Researcher: Which surface does this minibinder cover? The target is a DNA-binding protein from Acinetobacter, possibly just one domain of it.

Target sequence: MSACLIKVSEFIKRVYGEHEATPPTRQTIVRQCRLGLIPAEQKGKLWYIKWNIYQKQTGDDLVDKVLGS

Starting design, 83 residues: QEEEEEELAGLSRAEKRRTYRSLKAINRALFRVIRALEARQEGEEEEEQGEESADLTAVIVFIFRQAERNHRKIRVLSRLLRQ

The two are predicted to dock like this:
């Protein structure tokens, strides 16, 4: 199964989107990736988040299933 | 998580709005603190050593986790208020 890699900017959009007036910066998210707190992969100087794994760890797909009827 | 969603769904519409606004205000403050700590780390320290940086990193991680919990509630409330 291929990893679903997304850019840090896309991650911020998906998770925080338009709900937060002051979402976390890319720097904050990259720090979490570097520390292994967000499932991610480094390709060169850029970080990519493993979205499918992140959703499993946080239960985001469960929240969507409960509310998405 | 499901317990939190049930509690939020049980709030009146006015309570949902008030909670939503409060959580957003709290998160604005938390992210502002994170930015200040990150700026202190970068502007003042050698990143290769990281000793004082490690203490600040632990604080940043803790605050970010709290902001993440709040944000999940914000998303739920946003969806419920759209109904």
């Amino acid at each position: 199964m291929s990893a679903c890699l997304i850019k840090v900017s896309e991650f911020i959009k998906r998770v925080y989107g338009e709900h937060e007036a002051t979402p976390p910066t890319r720097q904050t998210i990259v720090r979490q990736c570097r520390l292994g707190l967000i499932p991610a992969e480094q390709k060169g100087k850029l970080w990519y988040i493993k979205w499918n794994i992140y959703q499993k760890q946080t239960g985001d797909d469960l929240v969507d299933k409960v509310l998405g009827s | 998580q499901e317990e939190e969603e049930e509690e939020l769904a049980g709030l009146s519409r006015a309570e949902k709005r008030r909670t939503y606004r409060s959580l957003k205000a709290i998160n604005r403050a938390l992210f502002r603190v994170i930015r200040a700590l990150e700026a202190r780390q970068e502007g003042e320290e050698e990143e290769e050593q990281g000793e004082e940086s490690a203490d600040l990193t632990a604080v940043i991680v803790f605050i970010f986790r709290q902001a993440e919990r709040n944000h999940r509630k914000i998303r739920v409330l946003s969806r419920l208020l759209r109904q």

Modeller: It covers helices and loops that mix hydrophobic and charged side chains. All structures and outcomes here are computed predictions, with nothing measured experimentally.

On binder helix 2, Phe31 rests against target Tyr16 and Pro24, while Glu38 pairs with target Arg31. On helix 3, Phe64 sits among target Pro24, Thr28, Ile29 and Gln32, and Arg75 and Arg79 pair with target Asp60 and Asp64. Helix 1 reaches target Val63. Each variant is made from the incumbent, the best design so far, and compared with it.

Researcher: What do p.Glu2Ile in helix 1 and p.Glu38Ser in helix 2 do?

Modeller: Predicted affinity decreases sharply. Binder Glu2 only grazes target Leu62, but Glu38 lies against target Gln27, hydrogen-bonds to Thr28 and forms a salt bridge with Arg31. Serine lacks that reach and charge, a plausible cause, though the changes are not separated and the variant has no reliable pose.

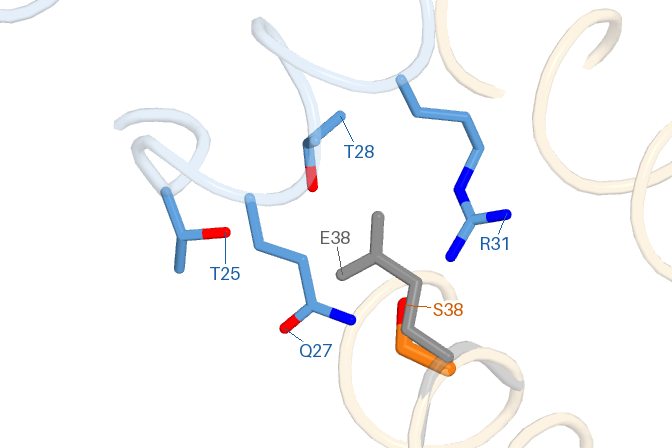
The p.Glu38Ser change overlaid on the incumbent's pose, with the old side chain gray, the new one orange, and target Thr25, Gln27, Thr28 and Arg31 blue. Only one of the repeated predictions is pictured each time, with dashes for its possible hydrogen bonds; a bond that most other predictions lack is treated as absent in the text.

Researcher: How about p.Glu5Trp, p.Asn27Arg and p.Arg72Ser, one in each helix?

Modeller: That variant scores far below the incumbent. Originally, binder Glu5 touches target Val63, Asn27 brushes target Glu20, and Arg72 skims target Thr58 and Asp60. Tryptophan's bulk or the relocated positive charge could interfere, but the new placement is too uncertain to tell.

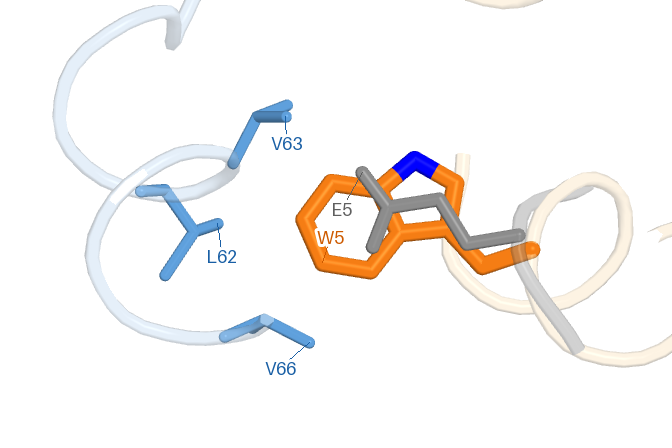
The p.Glu5Trp change on the incumbent's pose, beside target Leu62, Val63 and Val66.

Researcher: And p.Arg35Lys in helix 2?

Modeller: It is expected to hurt. Binder Arg35 hydrogen-bonds to the backbone of target Pro23 and leans on Thr25. Lysine keeps the charge, yet gives no dependable pose. It may fit this spot poorly, which does not establish that arginine's contacts are essential.

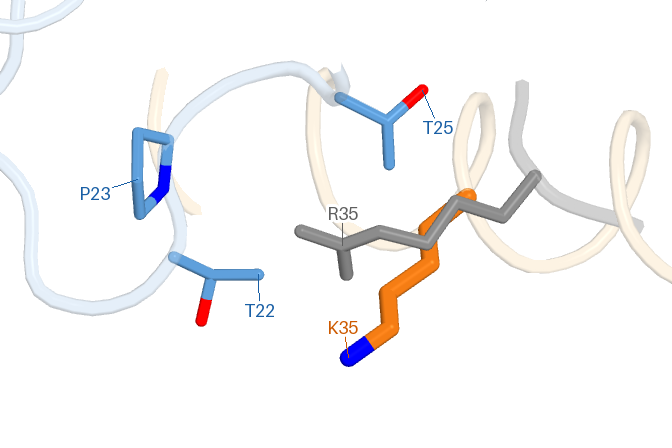
The p.Arg35Lys change near target Thr22, Pro23 and Thr25.

Researcher: What happens with p.Phe64Met, p.Ile74Val and p.Arg75Phe, all in helix 3?

Modeller: The modelled interface deteriorates badly, leaving the binder's position unresolved. The changes remove the ring beside target Pro24 and Ile29, shorten a side chain near target His19 and Glu20, and take away the charge paired with target Asp60. Any of these could contribute.

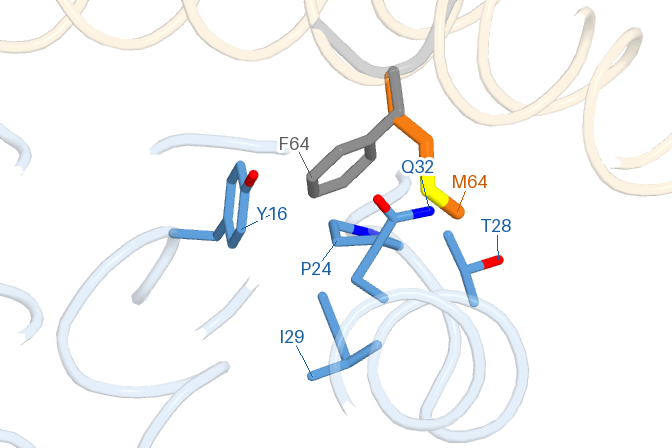
The p.Phe64Met change on the incumbent's pose, among target Tyr16, Pro24, Thr28, Ile29 and Gln32.

Researcher: Suppose p.Phe64Met comes with p.Asn27Asp and p.Val61His instead?

Modeller: Predicted affinity again decreases steeply. With no trustworthy pose, the reasons are inferences. Binder Asp27 brings negative charge near target Glu20, and His61 puts a polar ring where valine meets target Leu37. Flexible methionine may also replace the flat face of binder Phe64 poorly, but neither variant isolates it.

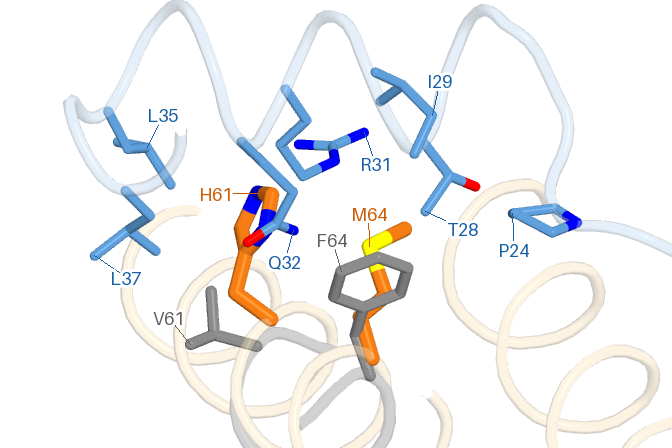
The p.Val61His and p.Phe64Met changes on the incumbent's pose, with target residues including Pro24, Ile29, Gln32 and Leu37.

Researcher: What does p.Arg75Tyr do alone?

Modeller: It scores below the incumbent. Tyrosine can hydrogen-bond, but it is neutral and cannot reproduce the salt bridge from binder Arg75 to target Asp60. That loss probably costs something when nothing else changes, although the tyrosine's own contacts are uncertain.

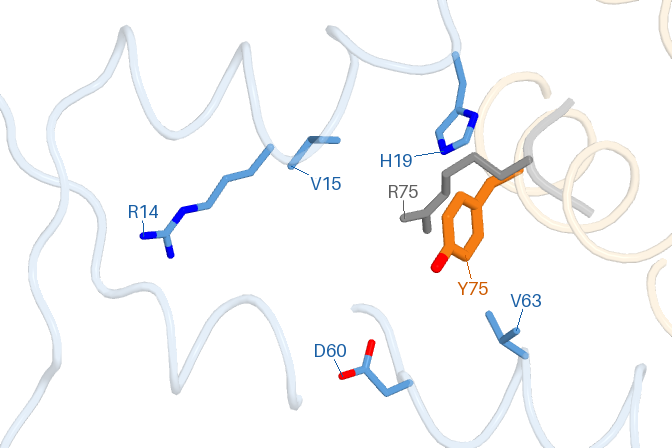
The p.Arg75Tyr change with target Arg14, Val15, His19, Asp60 and Val63.

Researcher: How does p.Glu38Met fare?

Modeller: This change is expected to hurt a great deal, and no clear binding arrangement emerges. Methionine has roughly glutamate's length without its carboxylate. That suggests filling the space is not enough, and that the polar bonds to target Thr28 and Arg31 matter.

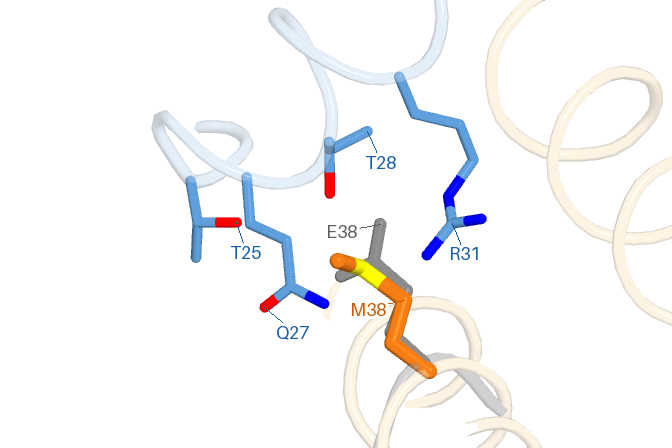
The p.Glu38Met change on the incumbent's pose, facing target Thr25, Gln27, Thr28 and Arg31.

Researcher: And methionine in helix 3, with p.Arg75Met?

Modeller: Predicted affinity decreases. Methionine resembles arginine's hydrocarbon stem but offers target Asp60 no positive tip. The pose is doubtful, but as with tyrosine, the result fits a salt bridge lost without compensation.

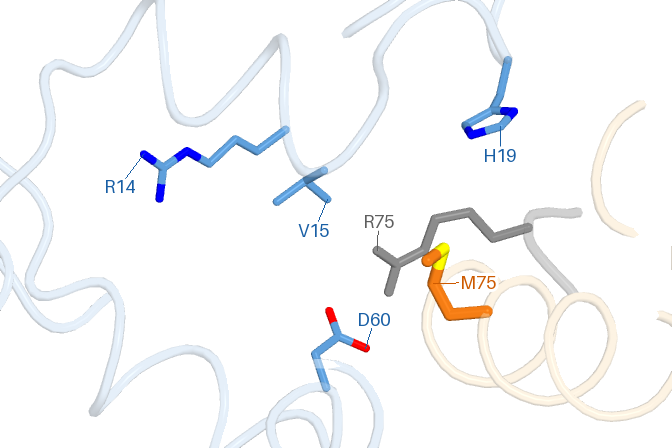
The p.Arg75Met change near target Arg14, Val15, His19 and Asp60.

Researcher: What about p.Glu38Asp?

Modeller: It scores far below the incumbent and cannot be placed reliably. Aspartate retains the negative charge but is one methylene shorter. Binder position 38 therefore seems to need reach as well as charge to engage target Thr28 and Arg31 together.

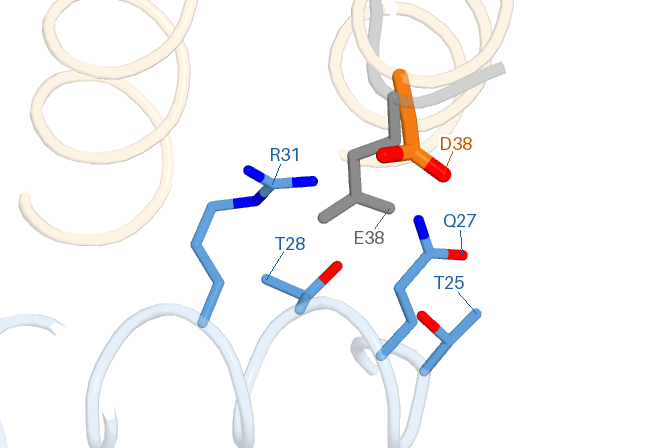
The p.Glu38Asp change on the incumbent's pose, with target Thr25, Gln27, Thr28 and Arg31.

Researcher: What follows from p.Ile74Thr?

Modeller: The modelled interface deteriorates severely, so the starting design remains the incumbent. Binder Ile74 makes only glancing contact with target His19 and Glu20, and the variant has no settled pose, so contacts do not explain this. Threonine is more polar and less suited to a helix, and might unsettle helix 3.

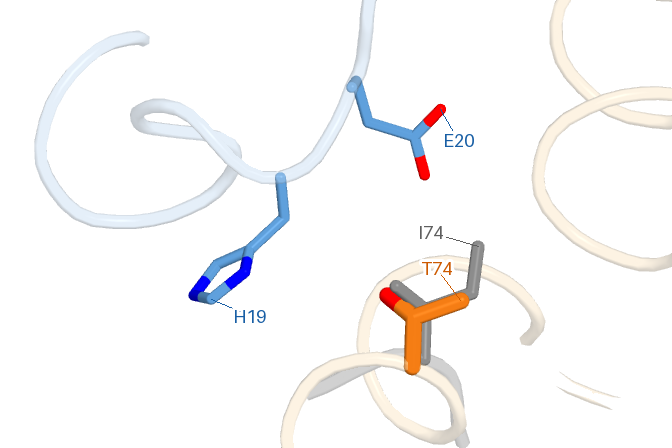
The p.Ile74Thr change on the incumbent's pose, beside target His19 and Glu20.

Researcher: How do p.Glu5Ile and p.Phe64Trp do together?

Modeller: Predicted affinity increases, and both carry forward in a new incumbent. Binder Ile5 touches target Leu62 and Val66 as well as Val63, matching a nonpolar side chain to a nonpolar patch. The larger ring of Trp64 keeps phenylalanine's neighbours and also reaches target Ile38. Elsewhere, binder Glu2 meets target Val66, Glu38 settles against target Arg31, and Arg35 trades its contact with target Thr25 for a hydrogen bond to Gln27. Broader hydrophobic packing is a likely explanation, but neither change can take sole credit.

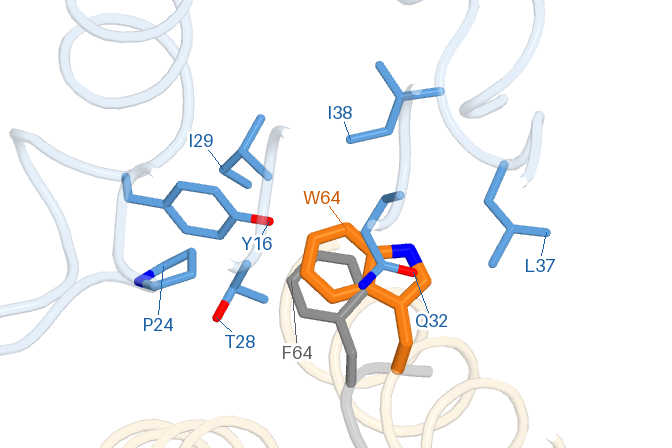
The p.Phe64Trp change among target Tyr16, Pro24, Thr28, Ile29, Gln32, Leu37 and Ile38.

Researcher: What does p.Asn27His do on that background?

Modeller: It scores about level with the incumbent and is not kept. Where asparagine hardly reaches target Glu20, histidine lies against target Tyr16 and Ala21 and hydrogen-bonds to the Thr22 backbone. However, hydrogen bonds from binder Arg35 to target Gln27 and from binder Arg79 to target Ser69 disappear. The gains and losses may cancel.

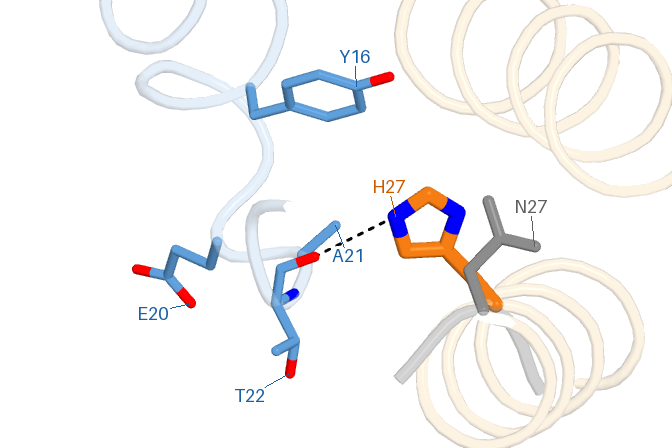
The p.Asn27His change with target Tyr16, Glu20, Ala21 and Thr22.

Researcher: And p.Lys24Asn, p.Arg35Asn and p.Trp64Gln?

Modeller: Together they are expected to hurt greatly, and the pose becomes uncertain. In helix 2, the shorter asparagines may miss the hydrogen bonds that Lys24 makes to the target's His19 backbone and Arg35 makes to target Gln27. Glutamine replaces a broad ring with a polar amide beside target Pro24, Ile29 and Ile38. Losing that ring is a reasonable suspect, though it is not isolated.

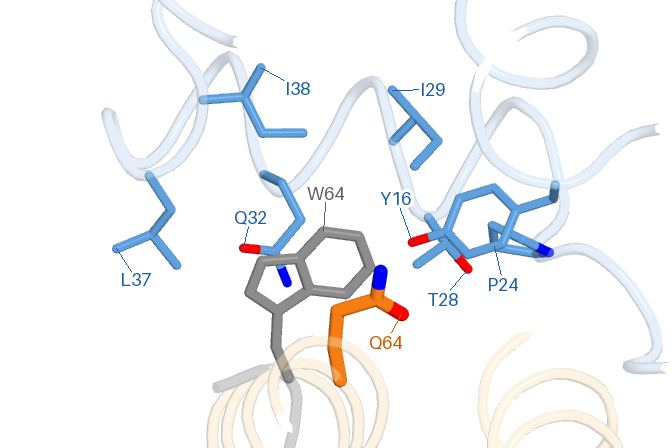
The p.Trp64Gln change with target residues including Pro24, Ile29, Gln32 and Ile38.

Researcher: What comes of p.Asn27Tyr with p.Phe31Tyr?

Modeller: The modelled interface deteriorates. Binder Tyr27 picks up target Tyr16, but position 31 loses it and retains only target Pro24. Binder Arg28 also parts from target Thr22, Arg35 from target Gln27, and Trp64 from target Thr28. Two rings a helical turn apart may compete for space, or the added hydroxyl at 31 may suit the nonpolar surface poorly.

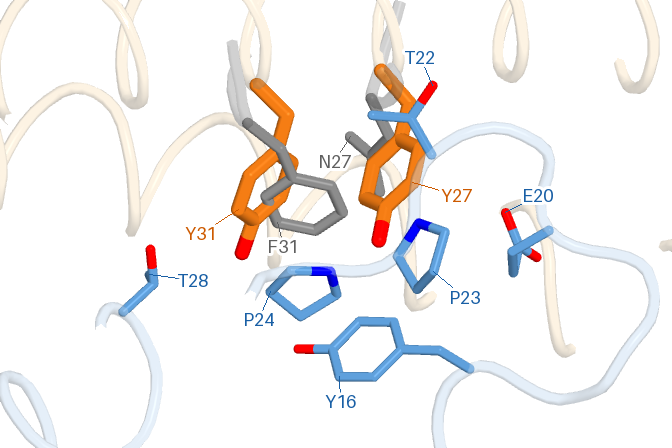
The p.Phe31Tyr and p.Asn27Tyr changes near target Tyr16, Glu20, Thr22, Pro23, Pro24 and Thr28.

Researcher: How does p.Glu38Leu compare?

Modeller: It scores far below the incumbent, with no credible pose. Leucine can supply neither the hydrogen bond to target Thr28 nor the salt bridge to Arg31. Alongside methionine and aspartate, it points to a need for a carboxylate at glutamate's distance from the backbone.

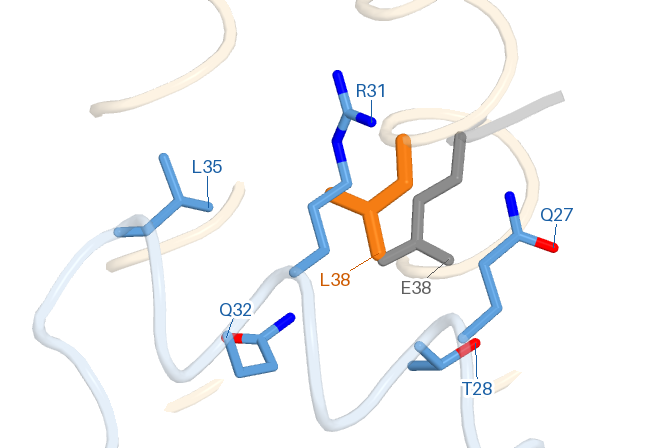
The p.Glu38Leu change with target Gln27, Thr28, Arg31, Gln32 and Leu35.

Researcher: What about p.Asp55Arg in helix 3?

Modeller: It is expected to help, and this variant becomes the incumbent. Neither side chain makes lasting contact with the target. Binder Arg35 regains target Thr25 while losing its bond to Gln27, and binder Arg79 loses its bond to target Ser69. Those shifts offer no clear explanation. The charge reversal might act within the binder or at longer range.

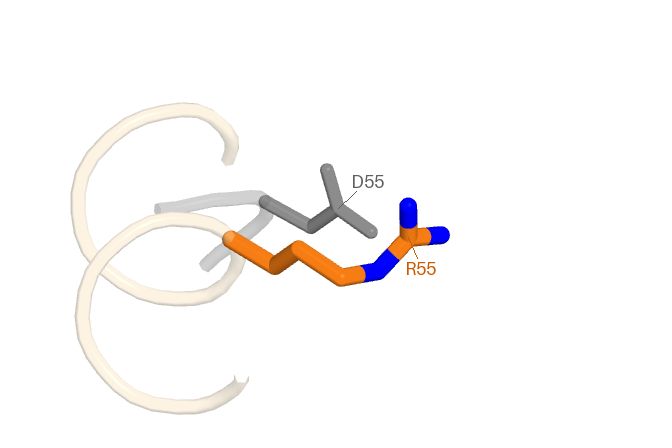
The p.Asp55Arg change, with no target residue near enough to be drawn.

Researcher: And p.Glu6Arg in helix 1, with p.Tyr20Phe and p.Arg35Ala in helix 2?

Modeller: The modelled interface improves greatly, and all three join the incumbent. Binder positions 6 and 20 still only skim target Val66 and His19, respectively, and Ala35 gives up the contact with target Thr25. The gains lie elsewhere: binder Lys24 meets target Ala21, Arg75 rests against target His19, and Ser78 hydrogen-bonds to that histidine. Binder Glu68 loses a hydrogen bond to target Tyr16.

Small, helix-favoring alanine might steady helix 2 or let it seat differently, in a way lysine and asparagine would not. The other two changes could matter just as much.

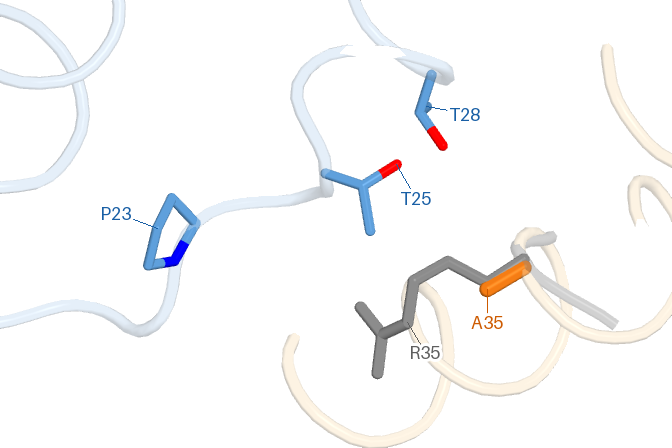
The p.Arg35Ala change beside target Pro23, Thr25 and Thr28.

Researcher: What do p.Glu42Asp in helix 2 and p.Glu68Gln and p.Arg75Val in helix 3 do?

Modeller: Predicted affinity is essentially unchanged, so the incumbent stays. Binder Glu42 scarcely meets target Gln27, whereas Asp42 hydrogen-bonds to it and forms a salt bridge with target Arg31. Binder Gln68 bonds to target Tyr54, where glutamate has no steady partner. Val75 keeps contact with target His19 but loses the Asp60 salt bridge and a bond to the Thr58 backbone.

Binder Lys24 also moves its backbone bond from target His19 to Glu20, Ile74 leaves target His19, and Arg82 loses its pairing with target Glu18. The new polar bonds may offset these losses, which would explain why replacing Arg75 is tolerated here but costly alone.

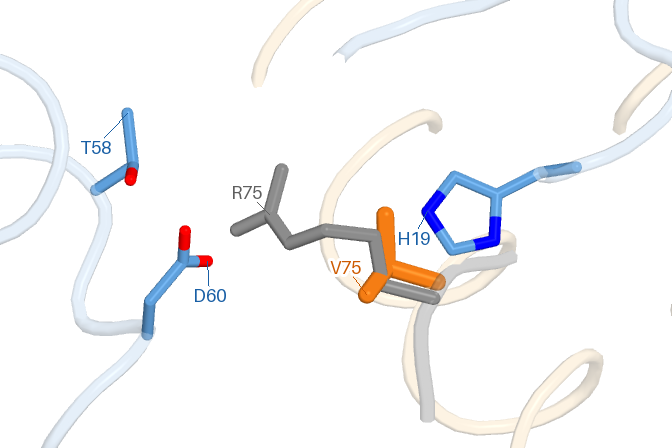
The p.Arg75Val change with target His19, Thr58 and Asp60.

Researcher: Which design comes out best overall?

Modeller: The one carrying p.Glu5Ile, p.Glu6Arg, p.Tyr20Phe, p.Arg35Ala, p.Asp55Arg and p.Phe64Trp. It scores far above the start, and its interface is predicted with confidence.

Final design: QEEEIRELAGLSRAEKRRTFRSLKAINRALFRVIAALEARQEGEEEEEQGEESARLTAVIVFIWRQAERNHRKIRVLSRLLRQ

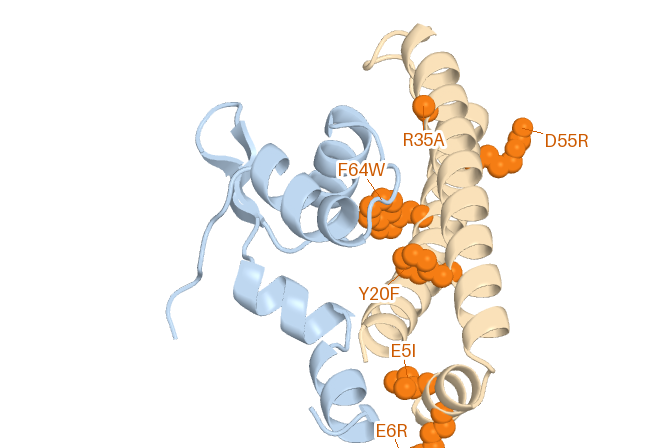
The whole final complex, with the target pale blue, the binder pale orange, and side chains that differ from the start as orange spheres.

Researcher: So what does this target want from a binder?

Modeller: The predictions most clearly favor glutamate at binder position 38, reaching target Thr28 and Arg31. They also favor a large aromatic at 64, against target Pro24, Ile29, Leu37 and Ile38, together with isoleucine at 5 on the patch of target Leu62, Val63, Val66 and Leu67. Binder Phe31 covers target Tyr16, Pro23 and Pro24, and Ile74 is worth keeping despite its modest contact.

Around that packing, binder Arg75, Arg79 and Arg82 complement target Asp60, Asp64 and Glu18, though only Arg75 is varied. Binder Lys24 and Ser78 hydrogen-bond to target His19. Arg55 is favored without touching the target, and Arg6, Phe20 and Ala35 are favored as a set.

The predictions argue against shortening or neutralizing binder Glu38, and against threonine at 74, lysine at 35, paired tyrosines at 27 and 31, or removing Arg75 without compensation. Every variant lacking an aromatic at 64 scores far below its incumbent, though each carries other changes too. A new contact is best judged alongside whatever is lost across the rest of the interface.